Q: The target is an archaeal NTP transferase domain-containing protein: MLGIVMAGGRSSRMGFEKQLINFGGLTLLDIACNAIMDAGLTCLVAVSKNAPKTMEYAISRYNCIITPGNGYSMDVSFILNLVGSPLITVPSDLPFIKKDHVLSMMRNFTGKSMAGVLLRDGKIVYTGINIVSNSIFDHLYFFEDYSLSLNLNTVKDLEILMKSI

The starting binder is a nanobody, numbered sequentially along its chain: QVQLQESGGGLVQPGGSLRLSCTASESIFPITAMGWYRQISGKERELVARIRFGDGRTDYSDSVKGRFTITRDNTKNTVYLQMNSLKRGDTAVYYCNAKGRSGPFYLSIWGQGTQVTVSS

Co-folded model of the target and the binder:
Amino acid sequence: MLGIVMAGGRSSRMGFEKQLINFGGLTLLDIACNAIMDAGLTCLVAVSKNAPKTMEYAISRYNCIITPGNGYSMDVSFILNLVGSPLITVPSDLPFIKKDHVLSMMRNFTGKSMAGVLLRDGKIVYTGINIVSNSIFDHLYFFEDYSLSLNLNTVKDLEILMKSI
Amino acid sequence: QVQLQESGGGLVQPGGSLRLSCTASESIFPITAMGWYRQISGKERELVARIRFGDGRTDYSDSVKGRFTITRDNTKNTVYLQMNSLKRGDTAVYYCNAKGRSGPFYLSIWGQGTQVTVSS
């Protein structure tokens, strides 16, 4: 199974590329890549012109695919057709993602596409950690580790995170 | 899956020569360029030599021009780096890189690295 770090997204809300924020001595991109590689998977970083500094950083350090940046579904569908199924995809904005999250998804994979989620305040929250084997899925894997609920989407999220470390 | 097989590193004295080899798996398709970068301890990876598959054009860093030669085996996805007149400053891990293009997508794959040590 190939692991894909989705790192081509624009960070327009923050005014800078959140993939390169340092957390605990590593960029968020590095943390995501480590989660995949520590799980024993080959890692491929998906980058785009929407995040040019992230692209420059990743190309010199990781196996990369440069995509048009047309959104998750379109880019993943093309990657799936190019390199085959199944894929595990992870976002580049989860500071607490670890190999155990990747491994638990893999152990629970039944051959159908599966979304990793949390149940928070009675609502399903999508983590962005997904196994993709086709274009259709409605399988959910419920994570018990709520550290995955912390992601960096705004300047306020960054301020809260900095206070909690 | 896409993989690179590297060989040819080792220990050599100043003024000596080494030849590196890199083969890309058949699943890298289509390959548009291959080459080597090197990482000197404590520094970022830097281009050493690259060959484009379409027209055979080569690029060399200034620090190796005239001493290193990259060549391609046209019957395989294999490139060779002939390194002559080696200096202590050439000591590094040498990484093969393969670049491919599929439609609007661009692929860049790295080898595991090959140690080259120039020491007396």

How does it sit?

A: Its CDR3 loop lies along a target strand, with binder Y106 and S108 forming backbone hydrogen bonds to target I66 and C64. Binder F105 rests against target I65, T67, P68 and F78, while framework W110 hydrogen-bonds to the backbone of target I59 and Y62. All structures and binding effects here come from prediction, not laboratory testing.

Q: What does I to K at binder position 28 do?

A: It is predicted to be helpful and becomes the working design. Neither residue keeps steady contact with the target, but its CDR1 neighbour F29 now meets target L82, so the benefit may be indirect.

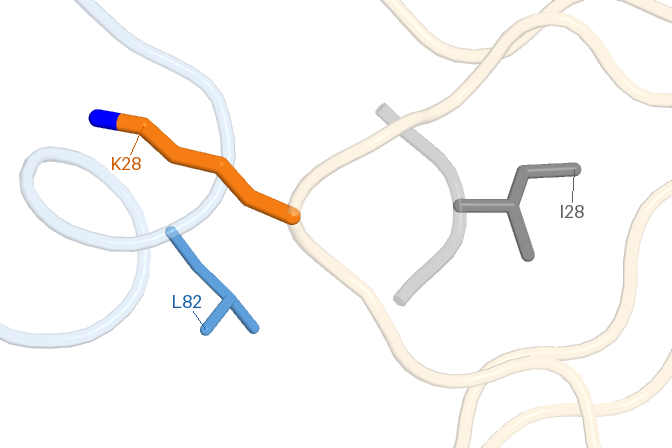
I to K at position 28 near target L82, with the old binder overlaid on the new pose: old side chain gray, new orange, target residues blue. In every panel, a dashed line is a polar contact in that particular model; only those that persist from model to model count as bonds in the text.

Q: And F to Y at position 105, in CDR3?

A: This edit is predicted to be very helpful and is kept. The ring retains its contacts, and the added hydroxyl hydrogen-bonds to target D75. Tyrosine seems to suit a largely nonpolar patch with an acid at its edge.

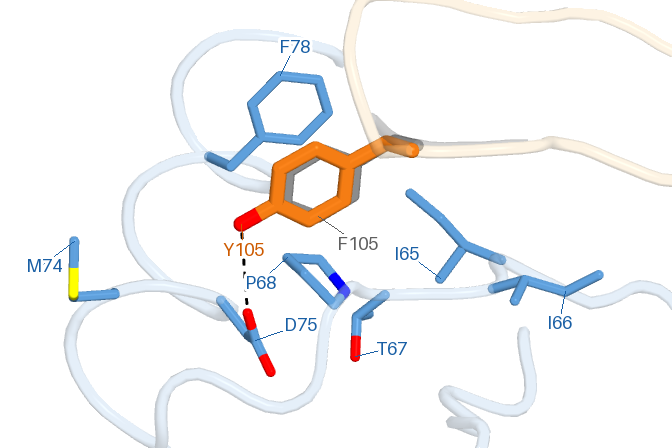
F to Y at position 105, with target I65, P68, D75 and F78.

Q: What about Y to I at position 105 with Y to E at position 106?

A: The pair is predicted to be very harmful. Binder I105 reaches target L82 but loses P68 and the D75 hydrogen bond, while E106 still holds target I66. That points toward position 105, though this mutant cannot separate the edits.

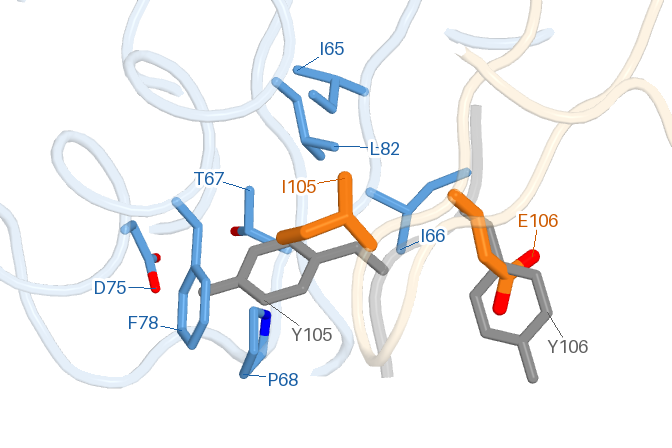
Y to I at position 105 and Y to E at position 106, with target I66, D75 and L82.

Q: Y to K at position 105?

A: Lysine is predicted to be very harmful, and no reliable pose emerges. It could in principle pair with target D75, but a flexible, charged chain probably replaces the ring's packing poorly.

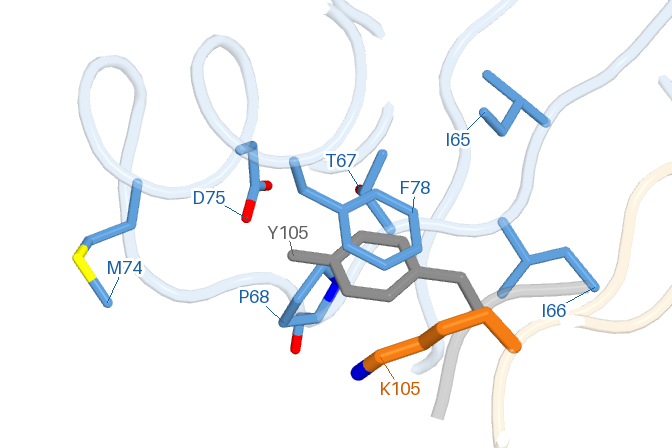
Y to K at position 105, with target I65, D75 and F78.

Q: How does S to L at position 102 fare?

A: It is predicted to be harmless, with no clear gain, so serine stays. Leucine settles against target F78, which serine only grazes, but that added CDR3 contact makes little difference.

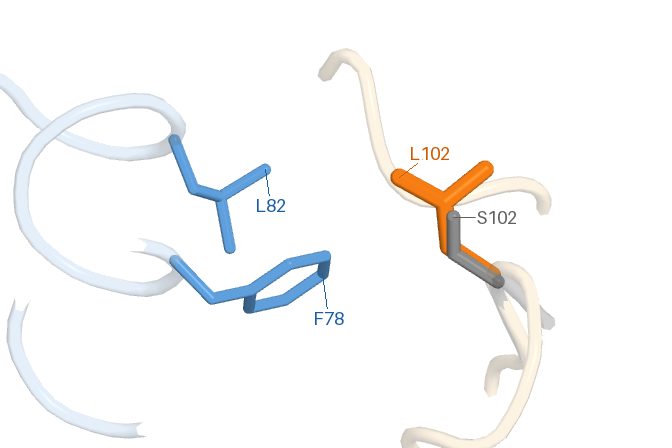
S to L at position 102, with target F78 and L82.

Q: Y to H at position 106 with L to Q at position 107?

A: Together they are predicted to be very harmful. Binder H106 keeps the hold on target I66. Binder Q107, like leucine, brushes target C64 and I65, though no longer L44. These small differences don't explain the loss, and neither edit can be singled out.

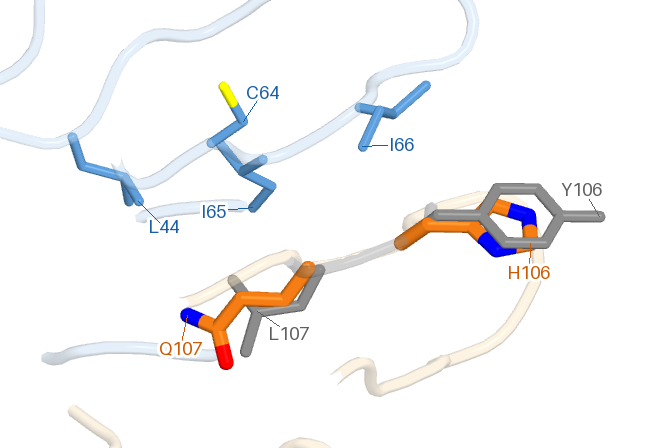
Y to H at position 106 and L to Q at position 107, with target L44, C64, I65 and I66.

Q: Y to W at position 105?

A: This mutant is predicted to be very harmful. Tryptophan covers the same patch and extends to target I79, but touches D75 without hydrogen-bonding to it. Extra bulk apparently cannot replace a well-placed hydroxyl.

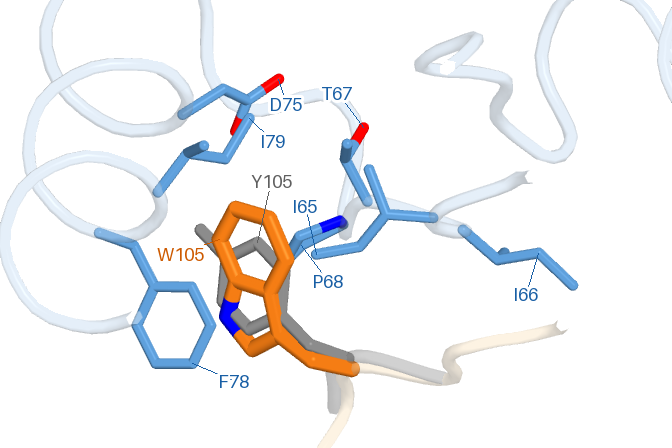
Y to W at position 105, with target D75, F78 and I79.

Q: P to G at position 104 with Y to L at position 106?

A: The combination is predicted to be harmless but no better, and is not kept. Glycine largely gives up proline's contact with target P68, while binder S108 gains one with target I59. Binder L106 still packs against target I66 and keeps the backbone bond, which needs no particular side chain.

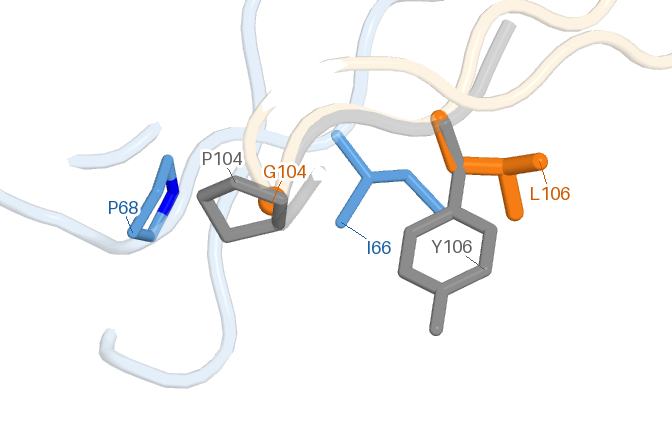
P to G at position 104 and Y to L at position 106, with target I66 and P68.

Q: Y to I at position 105 by itself?

A: Alone, it is predicted to be very harmful. Isoleucine keeps the nonpolar contacts and adds target L82, yet has neither a ring nor a way to hydrogen-bond to D75. This edit could account for the earlier loss alongside E106.

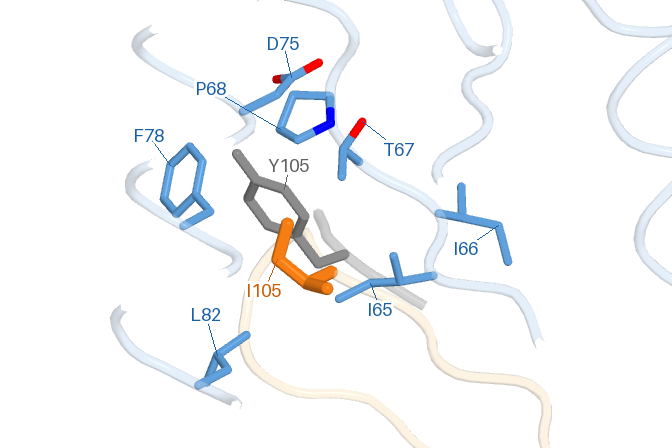
Y to I at position 105, with target D75, F78 and L82.

Q: F to Y at position 29, in CDR1?

A: Here the hydroxyl is predicted to be harmful. Phenylalanine lies against F78 and L82 on a target helix, whereas tyrosine keeps only L82, although binder L107 gains contact with target I65. This greasy surface seems to offer a hydroxyl no partner.

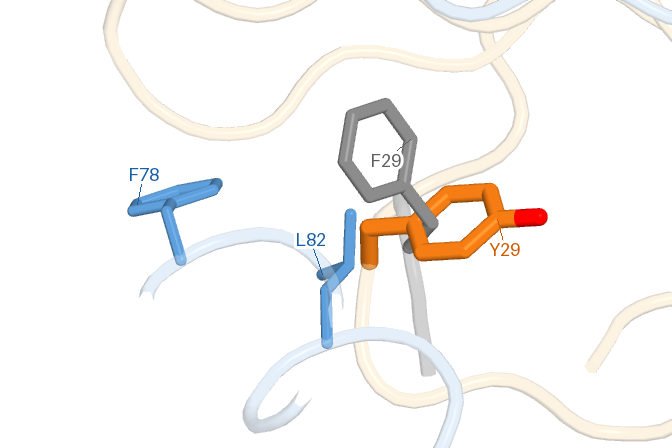
F to Y at position 29, with target F78 and L82.

Q: S to L at position 102 with S to I at position 108?

A: This pair is predicted to be helpful, and both join the working design. Binder L102 again meets target F78. Binder I108 keeps the backbone bond to target C64 and adds packing against I59. Since L102 alone changes little, isoleucine probably supplies the gain, perhaps also because its branched side chain favors a strand shape.

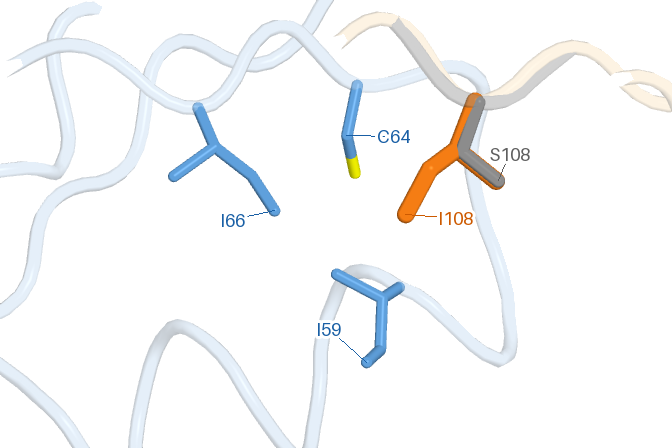
S to I at position 108, with target I59, C64 and I66.

Q: P to D at position 104 with Y to E at position 106?

A: Both acids together are predicted to be harmless, leaving the working design unchanged. Binder D104 still touches target P68, and E106 retains the packing and backbone bond with target I66. These positions appear to tolerate charge.

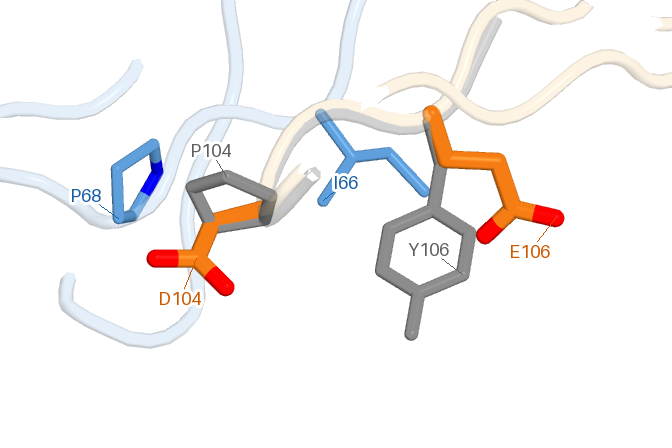
P to D at position 104 and Y to E at position 106, with target I66 and P68.

Q: G to E at position 103?

A: With no real change either way, it is predicted to be harmless and is set aside. Neither residue at this CDR3 position steadily touches the target.

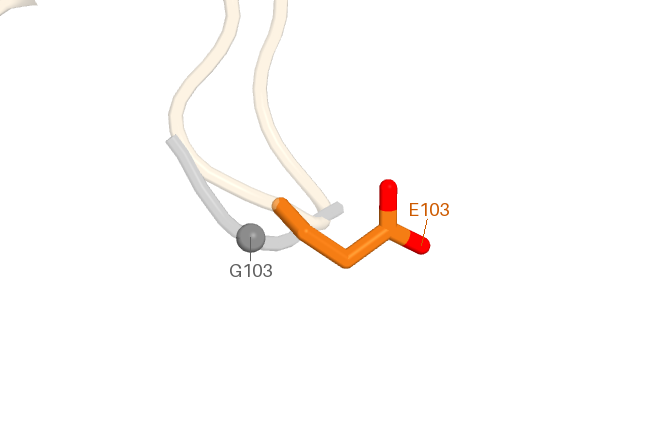
G to E at position 103, with no target residue close enough to draw.

Q: Y to F at both positions 105 and 106?

A: Removing both hydroxyls is predicted to be harmful. Binder F105 loses target D75, and L102 slips off target F78, while F106 holds I66 as before. Given the earlier gain from tyrosine at 105, the missing hydrogen bond is the likely cause.

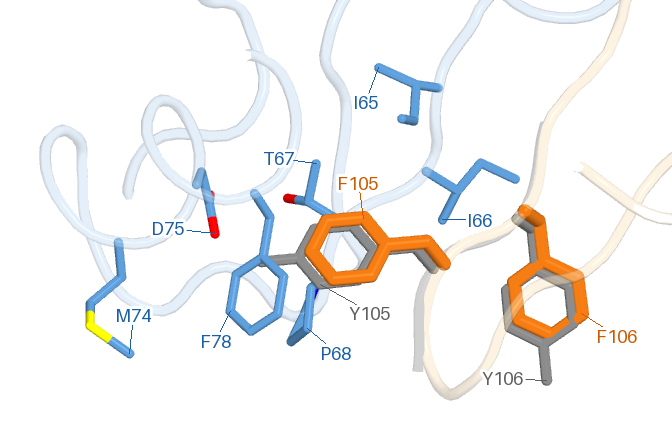
Y to F at positions 105 and 106, with target I66, D75 and F78.

Q: F to N at position 29?

A: Asparagine is predicted to be very harmful. It loses steady contact with target F78 and L82, although binder L102 picks up L82. A small polar side chain presumably cannot cover this hydrophobic helix face.

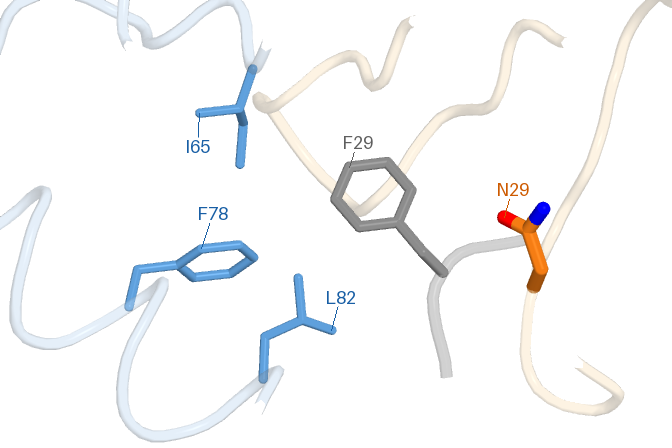
F to N at position 29, with target F78 and L82.

Q: I to G at position 108?

A: The edit is predicted to be very harmful, leaving no trustworthy pose. Glycine has no side chain to offer target I59, and its flexibility may loosen the backbone pairing with target C64.

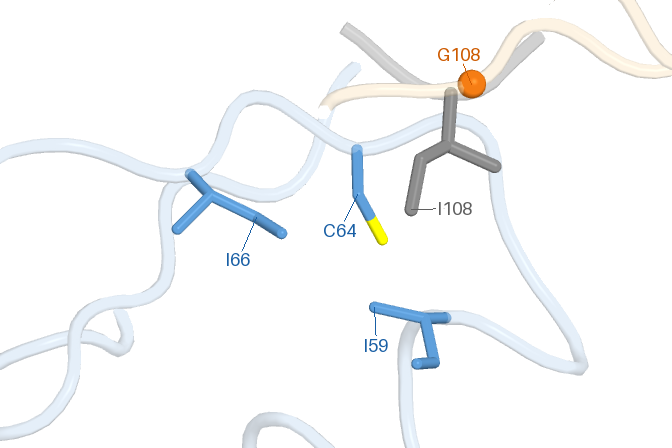
I to G at position 108, overlaid on the working design's pose, with target I59, C64 and I66.

Q: Which design comes out best overall?

A: The one carrying K28, L102, Y105 and I108, which is predicted to bind far better than the start: QVQLQESGGGLVQPGGSLRLSCTASESKFPITAMGWYRQISGKERELVARIRFGDGRTDYSDSVKGRFTITRDNTKNTVYLQMNSLKRGDTAVYYCNAKGRLGPYYLIIWGQGTQVTVSS

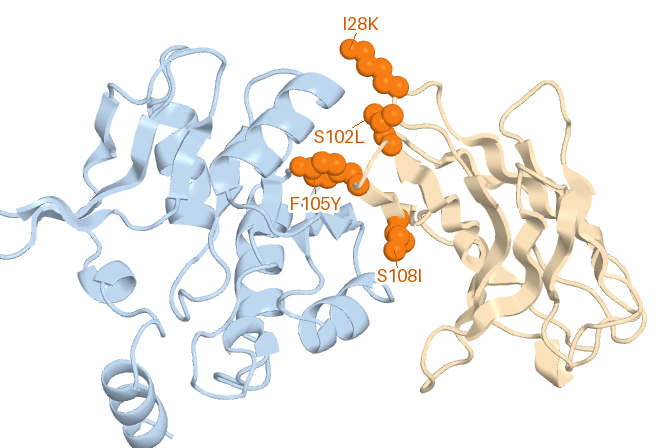
The final complex, target pale blue and binder pale orange, with side chains that differ from the start as orange spheres.

Q: What does this target want from a binder?

A: The predictions favor a CDR3 that pairs backbone to backbone with target C64 and I66. They favor tyrosine at binder position 105, its ring against target I65, T67, P68 and F78 and its hydroxyl on D75. Position 108 does best with a branched hydrophobic residue against target I59, and position 29 with phenylalanine on target F78 and L82. In the final model, framework W110 also grips the target's backbone, and binder E44 forms a salt bridge with target R61, though no edit probes either.

Binder positions 102, 103, 104 and 106 look more forgiving. The predictions argue against replacing Y105, putting polar groups at 29, placing glycine at 108, or combining H106 with Q107.